Designing a minibinder against a Pantoea beta-helix protein

The starting design was a 63-residue minibinder that sat with its strands paired against those of its target, a right-handed parallel beta-helix repeat-containing protein from Pantoea.

Starting design: EPSYKIYFDKNVKLDAIFIYYDKDTDLIYLTLYFDKNGEDKELIIILPAEKDEDGDITVDLNQ

Target, possibly one domain of the full protein: MPITLTDCDISDNGAGGIFIGDGIKATISGGSINNNGGNGLHIEGTGDGVTVDKVLISHNEKIGVLIIPPVSELMKIGFLPDTPIEVINEAMETVKKLKDKPIVQVTEALQSSSIEKYLTKTAEIATIAAFFMPYV

Predicted starting complex, target first:
Amino acid sequence: MPITLTDCDISDNGAGGIFIGDGIKATISGGSINNNGGNGLHIEGTGDGVTVDKVLISHNEKIGVLIIPPVSELMKIGFLPDTPIEVINEAMETVKKLKDKPIVQVTEALQSSSIEKYLTKTAEIATIAAFFMPYV
Amino acid sequence: EPSYKIYFDKNVKLDAIFIYYDKDTDLIYLTLYFDKNGEDKELIIILPAEKDEDGDITVDLNQ
């Protein structure tokens, strides 16, 4: 049985929001996630198992709807554990903008971004580019 | 179909909802953070997990 969140109102919090961990099947129907100091809806993974219907998500100070890989998977490909989420999101946006381009061009765009300082010495940026392709 | 439902009365303000699957215990942790009468509270609900035909993590209501 999937978890169903119906008409949940989460507002005016310093952090707040809804977090759905990797692999969870859930339905979010109705309600609102508004005016919080953090993210609105944070889904770890691809988001394929999560259905969102008739939910108002607005005026959250960080990211309204965030769908990113689990931290454990990001660390496996070479991200340091203290990597800011905004750096991960910018990397994913970089890959998204260039998803129709050769992997070499995507890799070069990532190399010119701020991610290099948040990577282990053995990390390979081409591997990171390929890893993000299914998420964008 | 069977379900378990949780309702909050009007003096409860939800602050956050966290849903997490722990693969080592095969359990879902549903953590509710809320304000009741000006005090920050948490409720942790532990649910047995199962995988559906797509491999997604769902609640096992047959235990």
């Amino acid at each position: 049985m999937p978890i169903t969140l119906t008409d949940c109102d989460i507002s005016d919090n310093g952090a707040g929001g809804i977090f759905i961990g990797d692999g969870i099947k859930a339905t979010i129907s109705g309600g609102s996630i508004n005016n919080n100091g953090g993210n609105g809806l944070h889904i770890e993974g691809t988001g394929d198992g999560v259905t969102v219907d008739k939910v108002l998500i607005s005026h959250n100070e960080k990211i309204g709807v965030l769908i990113i890989p689990p931290v454990s998977e990001l660390m496996k490909i070479g991200f340091l554990p203290d990597t800011p989420i905004e750096v991960i999101n910018e990397a994913m946006e970089t890959v998204k903008k260039l998803k129709d381009k050769p992997i070499v061009q995507v890799t070069e765009a990532l190399q010119s971004s701020s991610i290099e300082k948040y990577l282990t010495k053995t990390a390979e940026i081409a591997t990171i580019a390929a890893f993000f392709m299914p998420y964008v | 179909e069977p379900s378990y439902k949780i309702y909050f009365d009007k003096n409860v303000k939800l602050d956050a909802i966290f849903i997490y699957y722990d693969k080592d215990t095969d359990l879902i942790y549903l953590t509710l953070y809320f304000d009741k009468n000006g005090e920050d509270k948490e409720l942790i609900i532990i649910l047995p997990a199962e995988k559906d035909e797509d491999g997604d993590i769902t609640v096992d209501l047959n235990q």

Every structure and binding effect described here was predicted by computation rather than measured.

The binder's second strand formed the center of the interface. Its Ile17 and Ile19 made backbone hydrogen bonds to the target's Gly17, Phe19 and Gly21, while their side chains settled among hydrophobic target residues, including Ile3, Leu5, Ile10, Ile20 and Ile24. The binder's fifth strand lay against the target's N-terminus and its Gly23 to Lys25 stretch. Each step mutated the working design, meaning the best one so far.

Step 1. The first mutations were Phe18 to Val and Val59 to Thr. Phe18 had rested on the target's Phe19, while Val59 touched target Ile3 and bonded to the backbone of Met1. The variant scored below the starting design. Val18 still reached Phe19, but Thr59 lost Ile3. Reduced hydrophobic burial at either position could have been responsible.

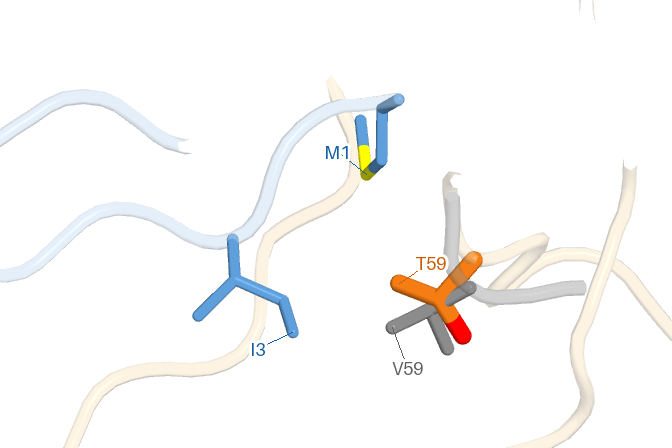
Val59 to Thr beside target Met1 and Ile3, with the old side chain gray, the new one orange and target residues blue. The close-ups each come from a single predicted structure, whose polar contacts are dashed; the text goes by what most predictions agree on, which may be fewer bonds.

Step 2. Next came Glu1 to Trp, where there had been no lasting contact, and Val59 to Trp, beside target Met1 and Ile3. This pair was expected to give a far weaker binder. Both tryptophans lay against Met1, and position 59 no longer touched Ile3. The large rings may have fitted poorly there, though neither was tested alone.

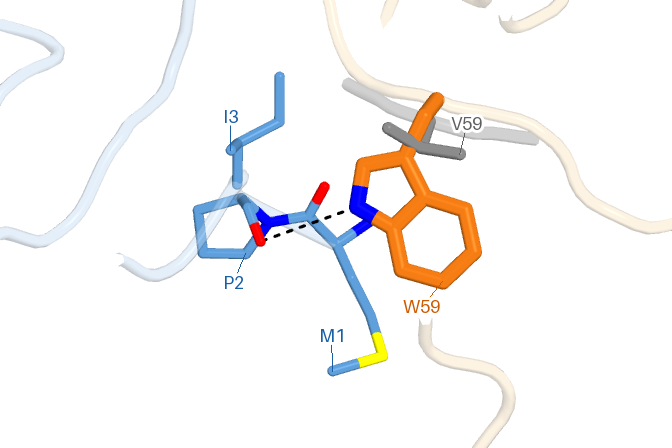
Val59 to Trp with target Met1, Pro2 and Ile3.

Step 3. Phe18 to Trp enlarged the ring facing target Phe19. It scored below the working design. Trp18 kept that contact and the binder's first strand reached target Pro2 and Ile3, but links to target Cys8, Asn13 and Lys25 were lost. Perhaps the double ring was too bulky for this site.

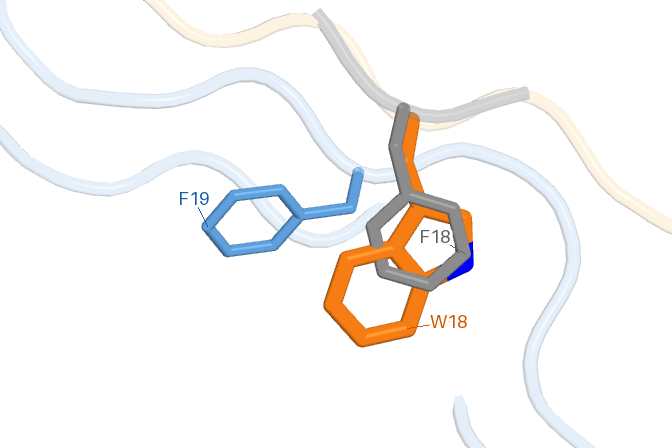
Phe18 to Trp next to target Phe19.

Step 4. Asp56 to Glu lengthened a side chain lying on target Lys25, and Val59 to Ala shortened one lying on target Ile3. The result was about level, so the starting design stayed. Glu56 still met Lys25, and Ala59 kept only its backbone bond, suggesting that valine's contact with Ile3 was dispensable.

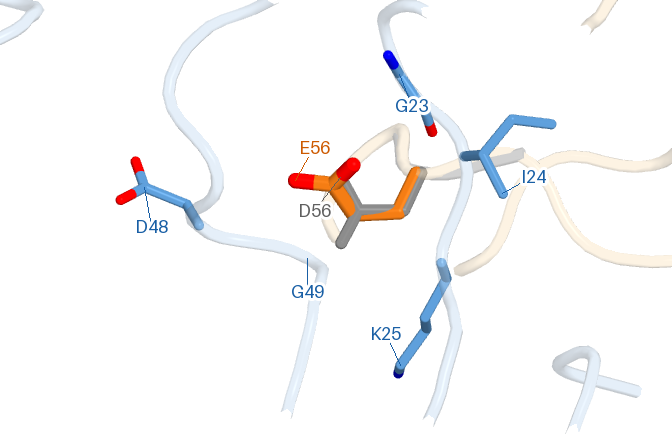
Asp56 to Glu near target Gly23, Ile24 and Lys25.

Step 5. Phe18 to Tyr added a hydroxyl to the ring on target Phe19. This scored above the working design and replaced it. Tyr18 stayed on Phe19, while the binder's Ser3 met target Pro2 and its Tyr4 formed backbone bonds with target Pro2 and Thr4. The same links were lost as with tryptophan, so the difference may have lain in ring fit or in fuller pairing of the first strand.

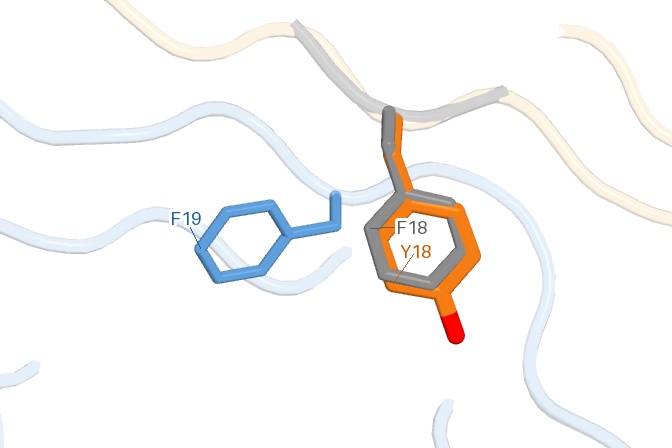
Phe18 to Tyr next to target Phe19.

Step 6. Ser3 to Thr was combined with Ala16 to Ser. Ser3 had leaned on target Pro2, and Ala16 had grazed target Ile10, Gly16 and Gly17. The variant scored far below the working design. Ser16 sat much as alanine had, but Thr3 only brushed target Thr4, and the binder's Tyr4 and Ile6 lost backbone bonds. Disturbed pairing of the first strand was the likely cost.

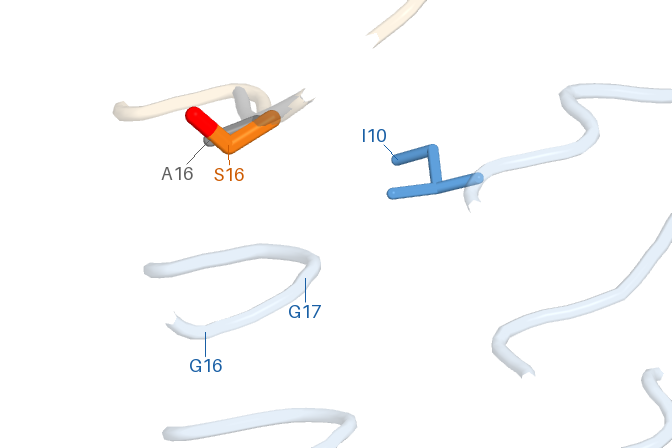
Ala16 to Ser with target Ile10, Gly16 and Gly17.

Step 7. Phe8 to Ile replaced a ring that covered target Leu5 and Cys8. Predicted binding hardly moved, and Phe8 was retained. Ile8 only skimmed Cys8, while binder Ala16 settled onto target Gly16, so the ring appeared to be optional.

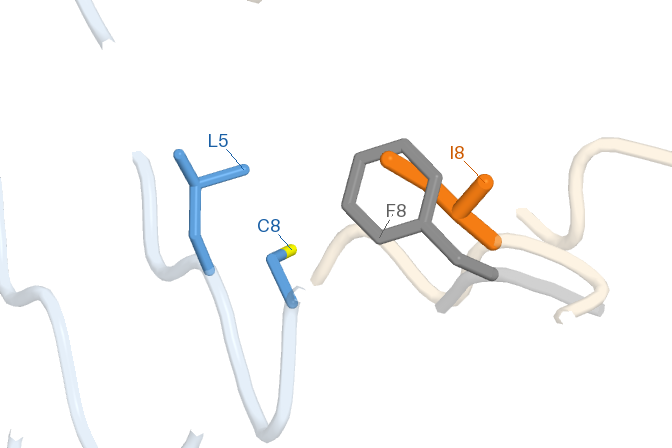
Phe8 to Ile beside target Leu5 and Cys8.

Step 8. Lys5 to Thr altered a first-strand residue in faint contact with target Thr4. A weaker binder was expected from this change. Thr5 made the same faint contact, but its neighbor Ile6 lost its backbone bond to Thr4 and its hold on target Leu5. The harm was probably indirect, through a loosened strand.

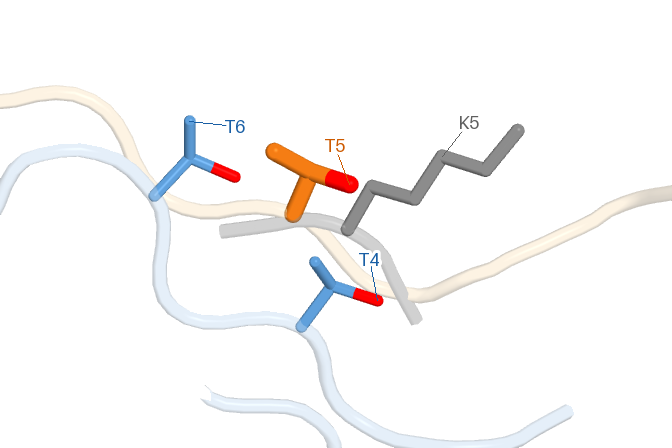
Lys5 to Thr near target Thr4 and Thr6.

Step 9. Ile6 to Glu came with Lys51 to Ser. Ile6 had paired with target Thr4 and covered Leu5, whereas Lys51 scarcely reached target Met1. Together they scored below the working design. Ser51 remained marginal, Glu6 made no lasting contact, and neighboring first-strand contacts fell away. A charge plausibly suited the hydrophobic Leu5 poorly, although the mutations were not separated.

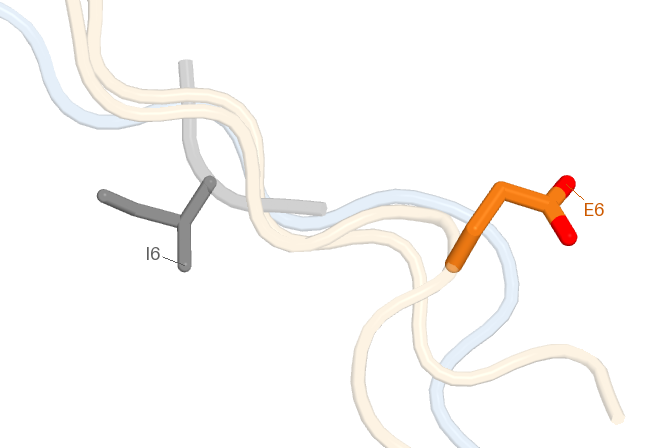
Ile6 to Glu, with the old binder laid onto the new pose and no target residue near enough to draw.

Step 10. The mutations here were Asp15 to Leu, at a residue touching target Asn13, and Gly55 to Thr, at one without a steady partner. The variant was expected to be a stronger binder, and both were carried forward. Leu15 preserved the Asn13 contacts, and salt bridges appeared from binder Lys13 to target Asp12 and from binder Glu1 to target Lys25. Removing a negative charge near Asp12 may have helped, as may threonine's greater preference for strands.

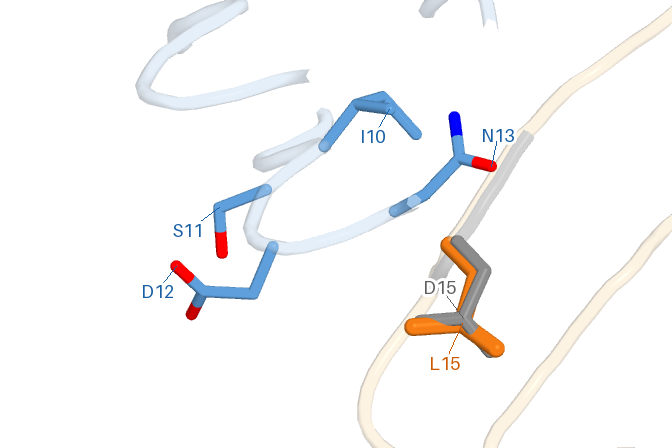
Asp15 to Leu with target Ile10, Ser11, Asp12 and Asn13.

Step 11. Leu30 to Ile and Lys51 to Phe changed residues that had no persistent target contact at this stage. The pair scored below the working design. Ile30 just reached target Ile3 and Phe51 grazed target Met1, while binder Tyr21 lost target Gly23. These small shifts did not clearly explain the result.

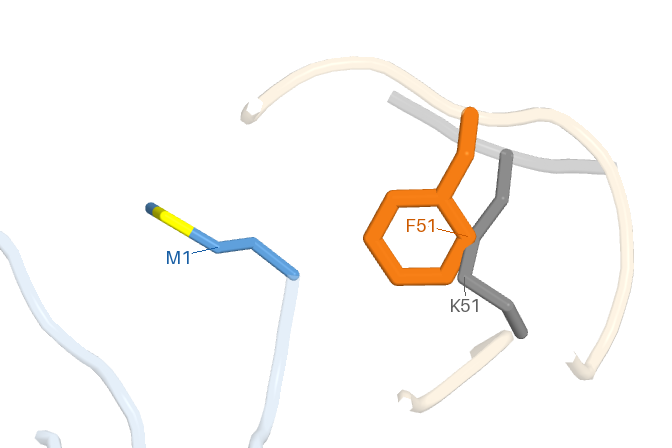
Lys51 to Phe near target Met1.

Step 12. Tyr4 to Phe removed a hydroxyl from a residue on target Ile3, and Ile19 to Val trimmed a side chain nestled among target Ile3, Ile20 and Ile24. The prediction was for a far weaker binder. Both positions kept their backbone bonds and Phe4 added target Met1, but Val19 fell short of Ile3. A gap in the hydrophobic center was a plausible cause, though the missing hydroxyl could also have mattered.

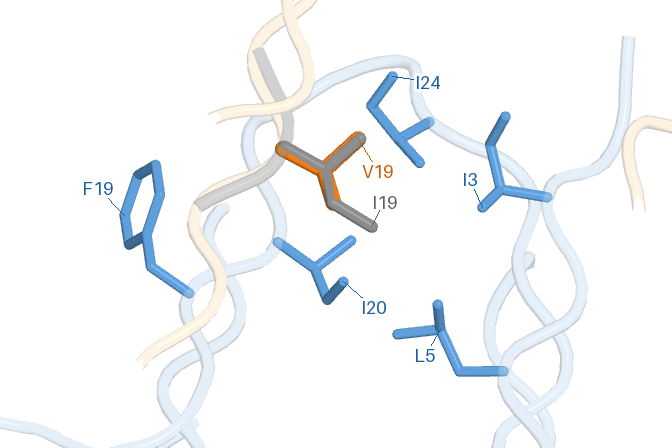
Ile19 to Val among target Ile3, Leu5, Phe19, Ile20 and Ile24.

Step 13. Tyr20 to Glu and Tyr21 to Leu replaced adjacent rings, the first brushing target Ile24 and the second resting on Gly23 and Ile24. This variant scored above the working design and took its place. Leu21 held the same contacts, Glu20 lay against target Phe19, and binder Lys23 gained a salt bridge to target Asp22. Slimmer side chains may have let this end of the strand sit better, with the credit shared uncertainly between them.

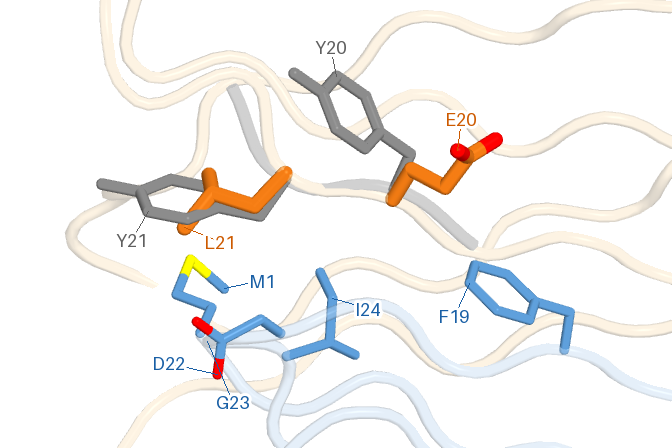
Tyr20 to Glu and Tyr21 to Leu with target Phe19, Asp22, Gly23 and Ile24.

Step 14. Asn11 to Asp put a charge on a loop residue with no regular target partner. It scored about the same and was not adopted. Asp11 found no partner either, which probably accounted for the indifference.

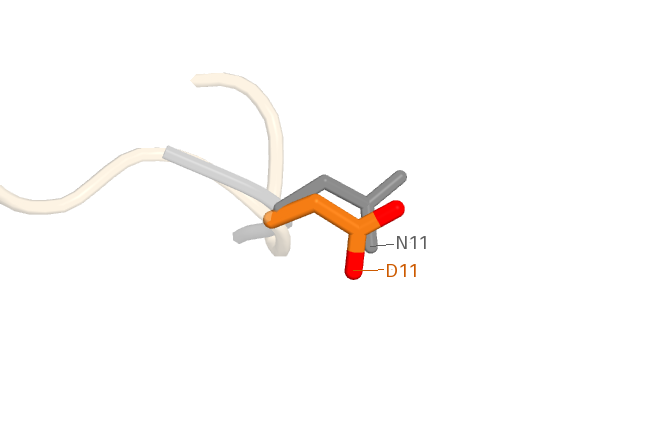
Asn11 to Asp, with no target residue close enough to show.

Step 15. Ala16 to Ser returned on its own, at a site lightly touching target Ile10, Asn13, Gly16 and Gly17. Expected binding was essentially unchanged, and alanine stayed. Serine made the same light contacts. This tolerance pointed toward Ser3 to Thr as the trouble in step 6, although the surrounding design had since changed.

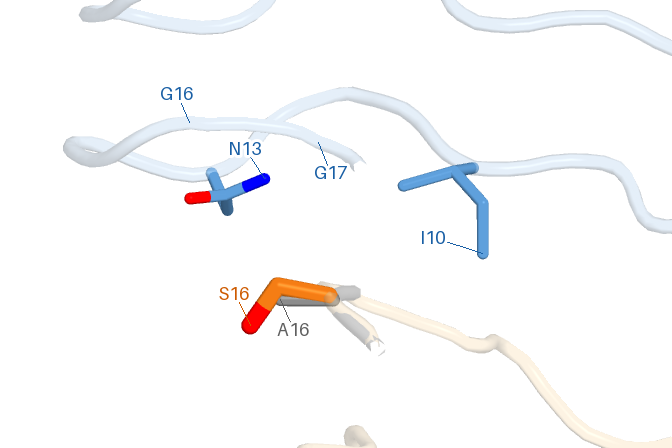
Ala16 to Ser with target Ile10, Asn13, Gly16 and Gly17.

Step 16. Ala16 to Leu added bulk beside those target glycines, and Leu47 to Phe enlarged a residue that skimmed target Ile3. The combination scored below the working design. Leu16 pressed on Gly17 and Phe47 on Ile3, but binder Lys13 lost its bonds to target Ser11 and Asp12. The extra packing seemed not to repay those polar losses.

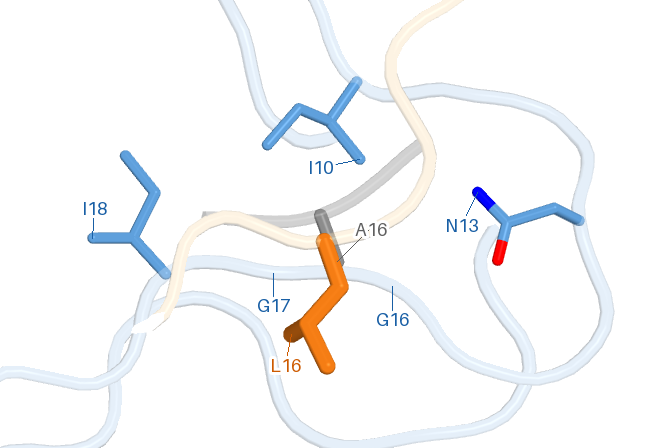
Ala16 to Leu with target Ile10, Asn13, Gly16, Gly17 and Ile18.

Step 17. Glu1 to Ser and Pro2 to Val changed the binder's tip, where Glu1 had touched target Pro2 and bridged to Lys25, and the binder's proline had met target Met1. This was expected to be a weaker binder. Val2 kept Met1, but Ser1 had no stable contact, making the lost salt bridge a likely contributor.

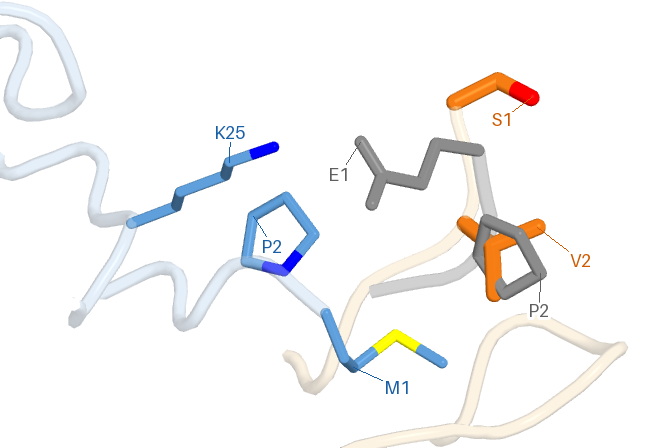
Glu1 to Ser and Pro2 to Val near target Met1, Pro2 and Lys25.

The best design overall came from step 13: EPSYKIYFDKNVKLLAIYIELDKDTDLIYLTLYFDKNGEDKELIIILPAEKDEDTDITVDLNQ

It carried Asp15 to Leu, Phe18 to Tyr, Tyr20 to Glu, Tyr21 to Leu and Gly55 to Thr. It scored far above the start, and its interface was predicted with confidence.

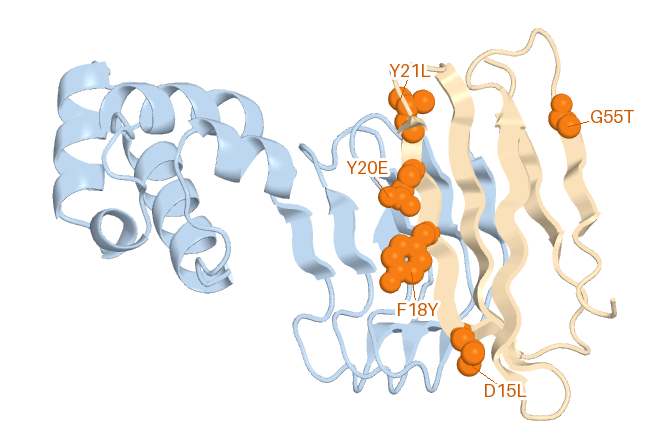
The final complex, with the target pale blue, the binder pale orange and side chains that differ from the start as orange spheres.

For this target, the predictions favored a binder that paired two strands with the target's backbone, through Tyr4 and Ile6 on one and Ile17 and Ile19 on the other, with their hydrophobic side chains covering target Ile3, Leu5, Ile10, Ile20 and Ile24. At binder position 18, facing target Phe19, they preferred tyrosine to phenylalanine or tryptophan, and at 16 they accepted a small residue, alanine or serine. Leu15 with Thr55, and Glu20 with Leu21, were favored as pairs. Around the edge, the binder's Glu1, Lys13 and Lys23 supplied charges opposite to target Lys25, Asp12 and Asp22. The changes to avoid were those that loosened the first strand and, on the evidence of paired mutations only, a charge at 6, a shorter side chain at 19, added bulk at 16 or 59, and loss of the acid at 1.